Designing a minibinder for the flagellar assembly protein FliW

This site on FliW, a flagellar assembly protein from the Terrabacteria group, poses a mixed chemical problem. Its strands and loops place oily side chains beside charged ones and polar backbone groups, and any polar group that a binder shields from water needs a new partner. Every structure and binding outcome here is a computational prediction, and none comes from an experiment.

The target sequence is: MSIDLAFAIAPFGLEPIAQFTLAEVPGASGLFSLAGTGTTASGTTDPRLFVLDAAEHLPDYAPVVSDEQTTLLDLRDASEAMLLVVANPAESGTTVNLLAPIVVNARTGVGAQLILEDQDFPLRAVLARS

The starting binder, 78 residues long, is: GISYKEMLKAILEFFKKIIEEDKGKDIAFQFVLSKEELEDFKKDLEKEFKLNFKDYKFVFYDKKVGDNYLVALILKRR

The binder meets the target mainly through its first helix and three strands. Each mutant is made from, and compared with, the template, meaning the best design so far. All changes are in the binder, and they carry forward only when a mutant becomes the template.

Problem: What consequence does Lys9Arg + Gln30Arg + Lys63Met have for binding?

Solution: Predicted binding becomes much weaker. In the first strand, Gln30 hydrogen-bonds to target Gln113 and, through its backbone, to Asn88. Arginine loses these bonds and brings a charge against the target's oily Phe12, Leu49 and Val86, a likely penalty. Binder Met63 keeps the old contacts, while Arg9 finds no lasting partner.

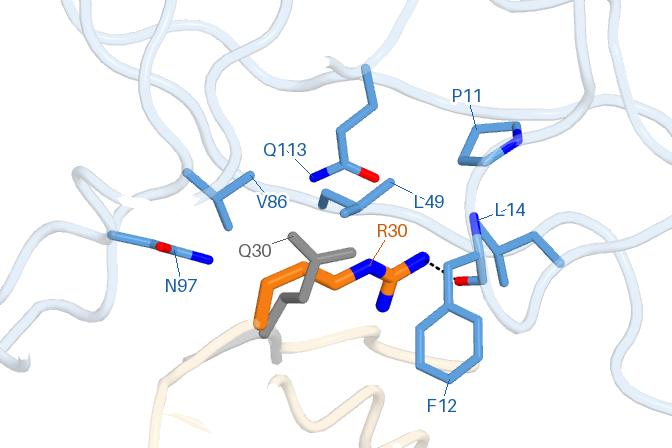
Gln30Arg is shown near target Phe12, Val86 and Gln113, with the old side chain gray, the new one orange and target residues blue. Throughout, dashed lines are the polar contacts of just the one model drawn; the text follows the consensus of the predictions, so the two can differ.

Problem: Does binding survive Gln30Leu + Val59Ser intact?

Solution: No, it is predicted to weaken sharply. Leucine still rests against target Val86 but makes none of glutamine's hydrogen bonds, suggesting that oily contact alone is insufficient here. In the second strand, Ser59 gives up valine's contact with target Ser42, which may add to the loss.

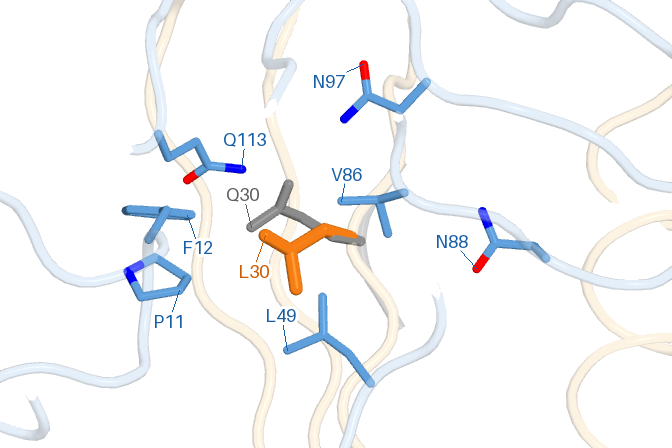
Gln30Leu is shown with target Val86, Asn88 and Gln113.

Problem: What is the expected binding outcome of Lys9Tyr + Ala10Gly?

Solution: Probably improved binding. In the first helix, Tyr9 lies against target Glu91, which lysine only grazes, while Gly10 loosens contact with target Pro89 and Ala90. Binder Glu6 trades a bond to the backbone of target Ser92 for one to that of Glu91. The helix may sit better as a result, and this mutant becomes the template.

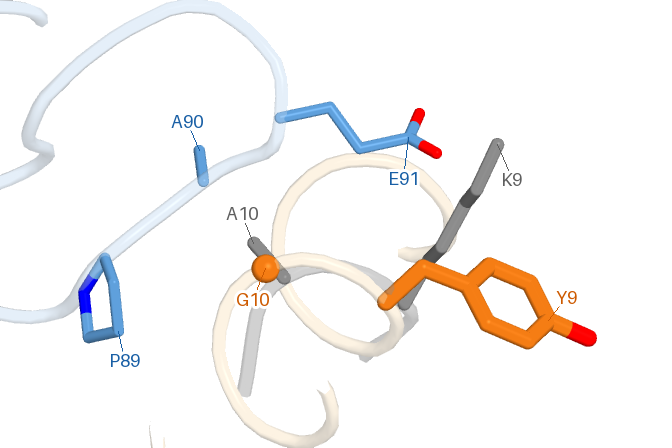
Lys9Tyr + Ala10Gly appears beside target Pro89, Ala90 and Glu91.

Problem: What does Leu33Arg + Leu70Val + Ile74Ala do to binding?

Solution: Computed binding becomes far weaker. The smaller third-strand residues lose packing, at position 70 with target Ala100 and Ile115 and at position 74 with target Leu14 and Thr44. Arg33 also puts a positive charge near target Arg124. Both lost packing and repulsion could contribute.

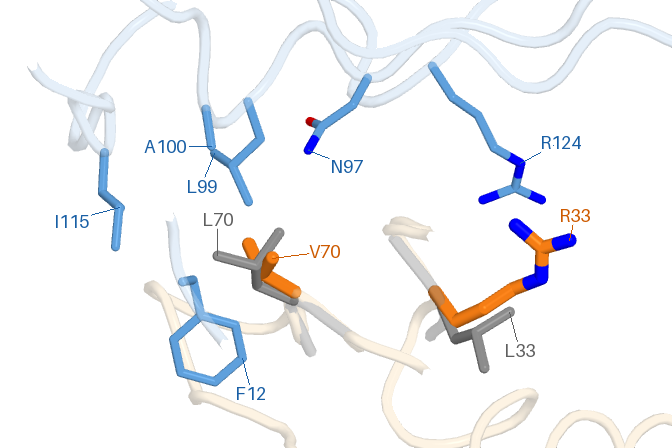
Leu33Arg + Leu70Val is shown with target Phe12, Ile115 and Arg124.

Problem: Does binding survive Tyr4Phe + Ala28Trp intact?

Solution: No, it weakens greatly in the model. Trp28 keeps the first strand's backbone bond to target Arg48 and reaches beyond Leu49 to Gly13 and Leu14, but backbone bonds from the binder to target Glu91 and Arg124 disappear. The bulky ring may shift the binder. Position 4 only brushes the target with either side chain.

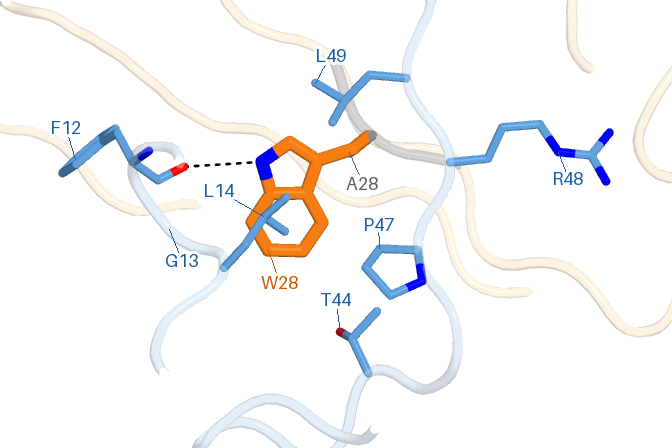
Ala28Trp is shown among target Gly13, Leu14, Arg48 and Leu49.

Problem: What is the expected binding outcome of Phe31Gln + Glu37Ala?

Solution: Probably much diminished binding. Gln31 exchanges the ring's packing against target Asn88 for a backbone bond at Val96 and contact with Asn97 and Arg124. In the second helix, Ala37 removes the salt bridge to target Arg124. The new contacts apparently cannot repay these losses.

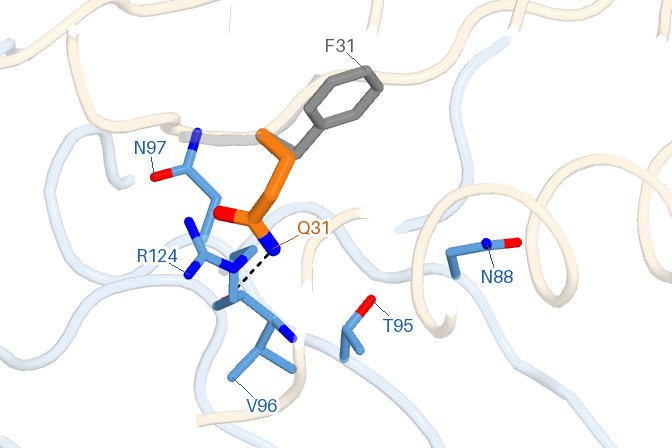
Phe31Gln appears with target Asn88, Val96, Asn97 and Arg124.

Problem: What consequence does Ser3Asp + Phe29Gly have for binding?

Solution: Essentially none is predicted, so the template stays. Gly29 loses the ring's contact with target Pro89, and Asp3 loses a faint one with target Arg124. New contacts elsewhere, including binder Ile18 against target Phe50, may compensate.

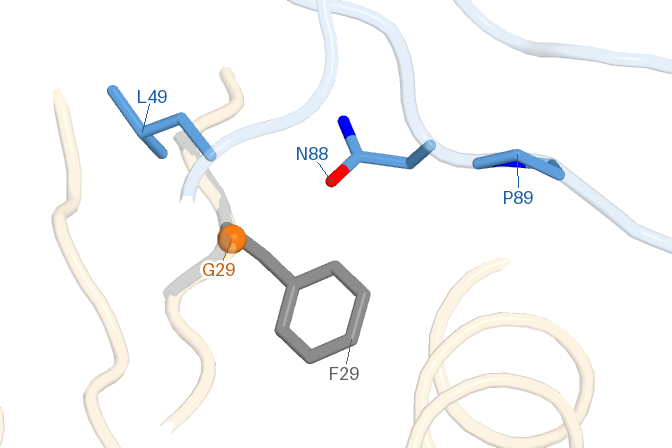
Phe29Gly is shown beside target Leu49, Asn88 and Pro89.

Problem: Does binding come through Leu33Ala + Leu70Asp intact?

Solution: No, modelled binding falls steeply. Leu70 sits against target Phe12, Ala100 and Ile115, whereas aspartate abandons this packing and hydrogen-bonds to target Asn97. A carboxylate is probably a poor match for so oily a patch. Ala33, like leucine, only skims target Arg124.

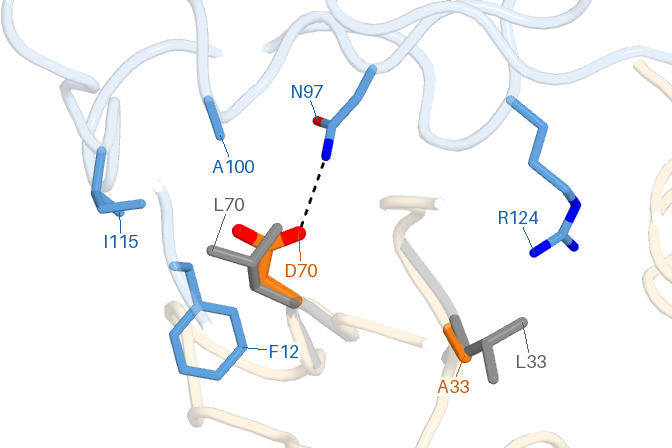
Leu33Ala + Leu70Asp is shown with target Phe12, Asn97, Ile115 and Arg124.

Problem: What is the expected binding outcome of Ser3Asp + Asp62Ile?

Solution: Probably unchanged binding, and the template is kept. Before and after, loop position 3 hardly reaches target Arg124, and strand position 62 hardly reaches target Phe12. Such marginal contact may explain why altering their charges matters little.

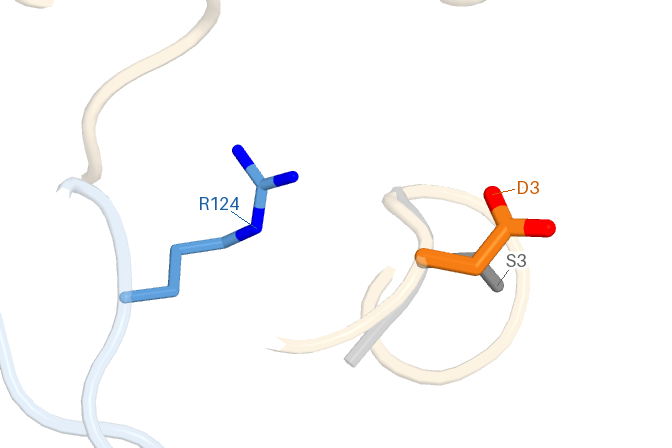
Ser3Asp is shown near target Arg124.

Problem: What consequence does Ile11Val + Gln30Thr have for binding?

Solution: Predicted binding becomes weaker. Thr30 keeps the bonds to target Asn88 and Gln113 and adds one to Asn97, but loses Val86 and the Phe12 backbone. Val11 still meets target Pro89, though with a smaller side chain. Either shortening could leave the interface less well filled.

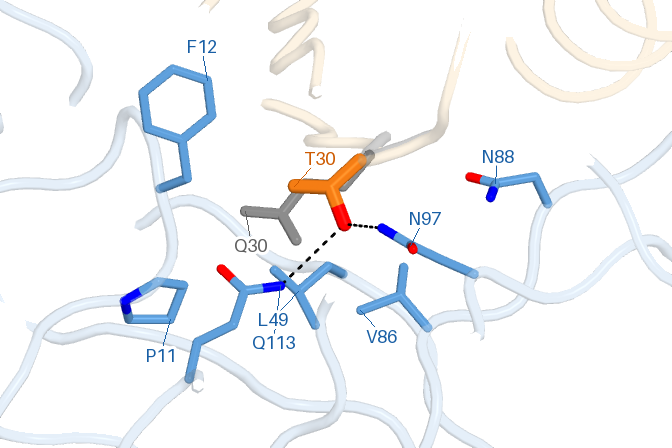
Gln30Thr appears among target Val86, Asn88, Asn97 and Gln113.

Problem: Does binding survive Met7Leu + Gln30Asn + Val32Phe intact?

Solution: Yes, and it is predicted to improve. Asn30 trades the bond to target Phe12 for one to Asn97 while retaining Val86, Asn88 and Gln113. Phe32 keeps valine's contacts with target Leu99 and Leu123 and also covers Asn97. Leu7 touches target Asn88 and Arg124 more lightly than methionine does. The compact amide, the larger ring or both may help, and all three changes enter the template.

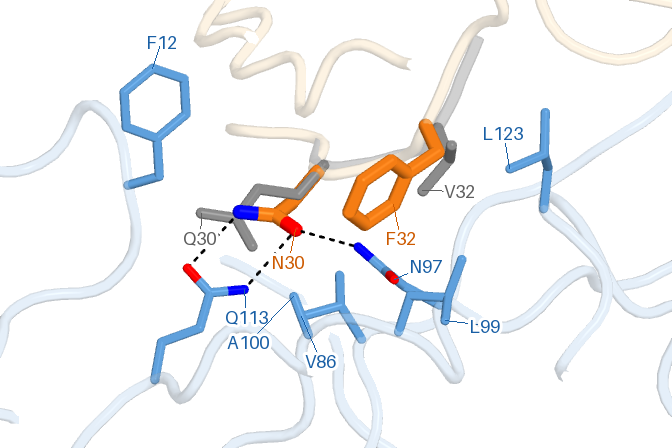
Gln30Asn + Val32Phe is shown with target Asn97, Leu99, Gln113 and Leu123.

Problem: What is the expected binding outcome of Ile11Val + Asn30His + Val65Lys?

Solution: Probably diminished binding. His30 adds contact with target Pro11, Phe12 and Leu49, and Lys65 in the second strand gains a salt bridge to target Glu117. Val11 stays against target Pro89. These contacts do not explain the decline, although the ring may crowd its site and binder Ile27 loses target Phe50.

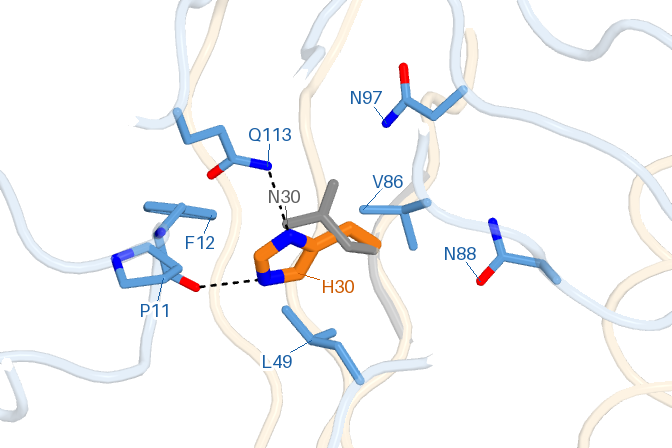
Asn30His is shown among target Pro11, Phe12, Leu49 and Val86.

Problem: What does Asp26Lys + Ile27Leu do to binding?

Solution: Computed binding becomes stronger. At the start of the first strand, Lys26 keeps contact with target Thr44 and adds hydrogen bonds to Thr45 and a backbone pairing with Arg48. Position 27 moves from target Phe50 to Arg48. The longer strand pairing plausibly outweighs a lost salt bridge between binder Asp22 and target Arg48. Both changes join the template.

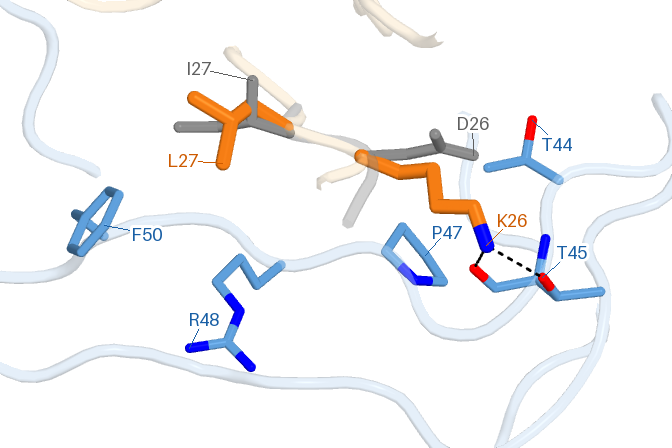
Asp26Lys + Ile27Leu appears with target Thr44, Thr45, Arg48 and Phe50.

Problem: Does binding survive Lys25Arg + Ala28Ile intact?

Solution: No, it is expected to weaken. In the loop before the first strand, Arg25 loses lysine's packing against target Arg48 while the like charges remain close. Ile28 keeps its backbone bond but leaves target Leu49 for Pro47 and Arg48, perhaps because a branched side chain cannot sit where alanine does.

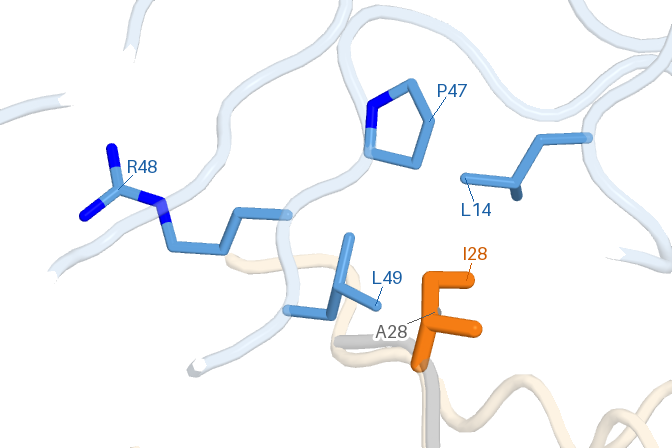
Ala28Ile is shown beside target Leu14, Pro47, Arg48 and Leu49.

Problem: What is the expected binding outcome of Gly1Tyr + Lys26Phe?

Solution: Probably greatly diminished binding. Phe26 retains the backbone pairing with target Arg48 and lies against Thr44 and Thr45, but lysine's hydrogen bonds to Thr45 vanish. That loss is the likelier cause, since neither residue at position 1 holds a stable target contact.

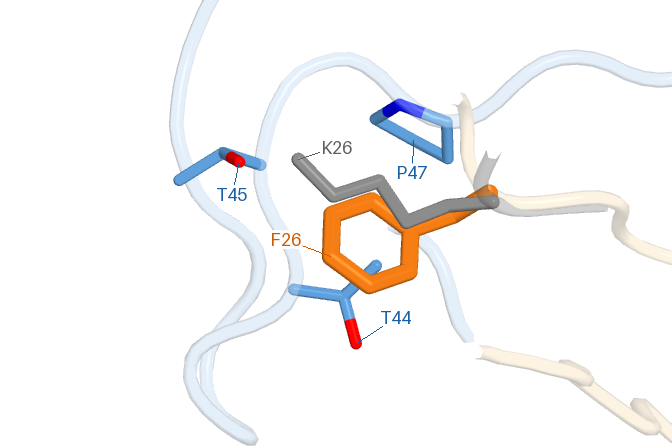
Lys26Phe is shown with target Thr44, Thr45 and Pro47.

Problem: What consequence does Leu27Pro + Val59Ile + Asp62Ser have for binding?

Solution: Little or none in the model, and the template stands. Pro27 largely lets go of target Arg48, Ile59 meets target Ser42 as valine does, and position 62 remains at the fringe of target Phe12. Leucine's packing at position 27 therefore seems dispensable in this combination.

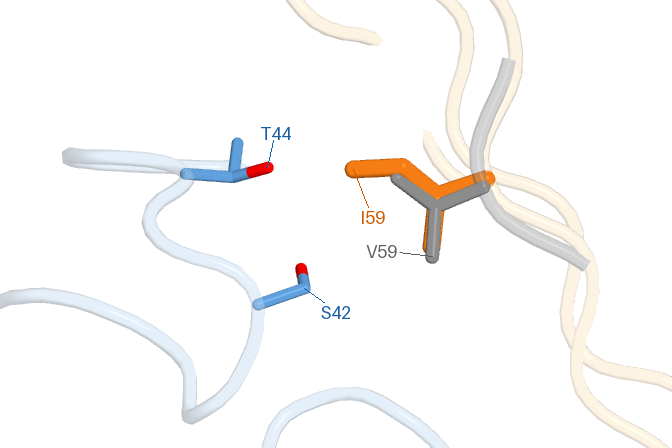
Val59Ile appears beside target Ser42 and Thr44.

Problem: Does binding survive Ile2Val + Lys16Leu + Tyr61Asp intact?

Solution: Yes, predicted binding is about the same, and the template is retained. Val2 keeps its contact with target Thr95 and its backbone bond to Arg124, while its other packing shifts from Arg124 to Val126. Asp61 holds target Phe12 but loses Gly13, apparently at little cost. Helix position 16 stays off the interface.

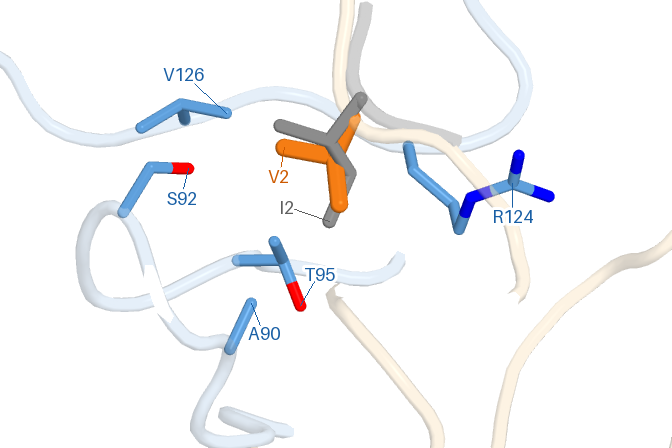
Ile2Val is shown with target Thr95, Arg124 and Val126.

Problem: What is the expected binding outcome of Ile2Val + Arg78Lys?

Solution: Probably unchanged binding, so neither change is kept. Val2 again lies against target Thr95 and Val126 with its backbone bond preserved, and the binder's last residue has no lasting target contact in either form. Position 2 seems to accept either branched hydrophobic residue.

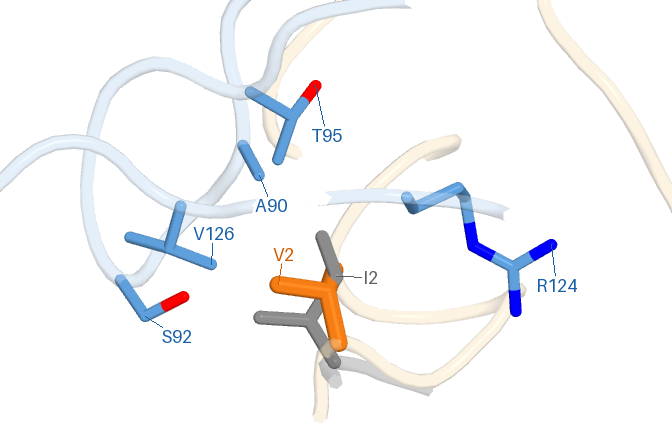
Ile2Val appears among target Ala90, Thr95, Arg124 and Val126.

The best design overall carries Met7Leu + Lys9Tyr + Ala10Gly + Asp26Lys + Ile27Leu + Gln30Asn + Val32Phe. It is predicted to bind far better than the starting binder, and its interface is modelled with confidence.

Its sequence is: GISYKELLYGILEFFKKIIEEDKGKKLAFNFFLSKEELEDFKKDLEKEFKLNFKDYKFVFYDKKVGDNYLVALILKRR

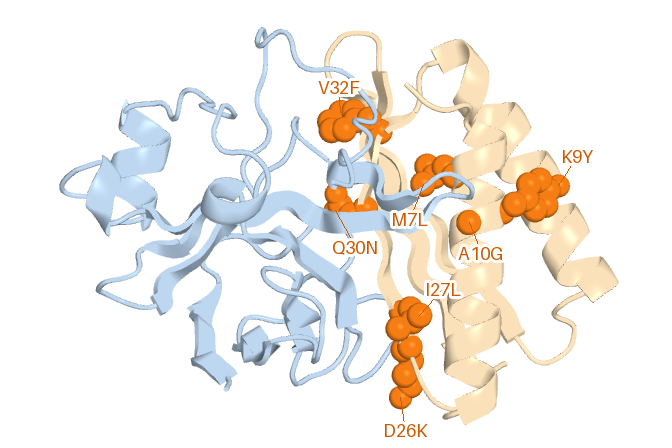
The whole final complex is shown with the target pale blue, the binder pale orange and the side chains that differ from the start as orange spheres.

The predictions favor a binder built around its first strand, with backbone hydrogen bonds to target Arg48, Asn88 and Arg124. Because the changes come in groups, the preferences of single positions are inferences. Position 26 seems best served by a residue that hydrogen-bonds to target Thr45, as lysine does, and position 28 by a small one such as alanine. Position 30 suits an amide, with asparagine reaching target Asn97 and Gln113 while staying against Val86. Phenylalanines at positions 31 and 32 cover target Asn88 and the patch around Leu99 and Leu123.

Around this strand, the predictions favor full-sized hydrophobic residues at binder positions 70 and 74, facing target Phe12, Ile115 and Leu14. They also favor an acid at position 37 for target Arg124, and the binder's Tyr9, Gly10 and Ile11 beside the target stretch from Pro89 to Glu91. Binder positions 2, 3, 29, 61 and 62 appear more forgiving.

The changes to avoid are those that accompany weaker predicted binding, chiefly bulk at position 28, arginine or leucine at 30 (and, less severely, threonine or histidine), phenylalanine at 26, a smaller or charged residue at 70, and added positive or lost negative charge beside target Arg124. Extra contacts alone do not ensure a predicted gain, and seem to help only where the side chain also fits the space and polarity of its site.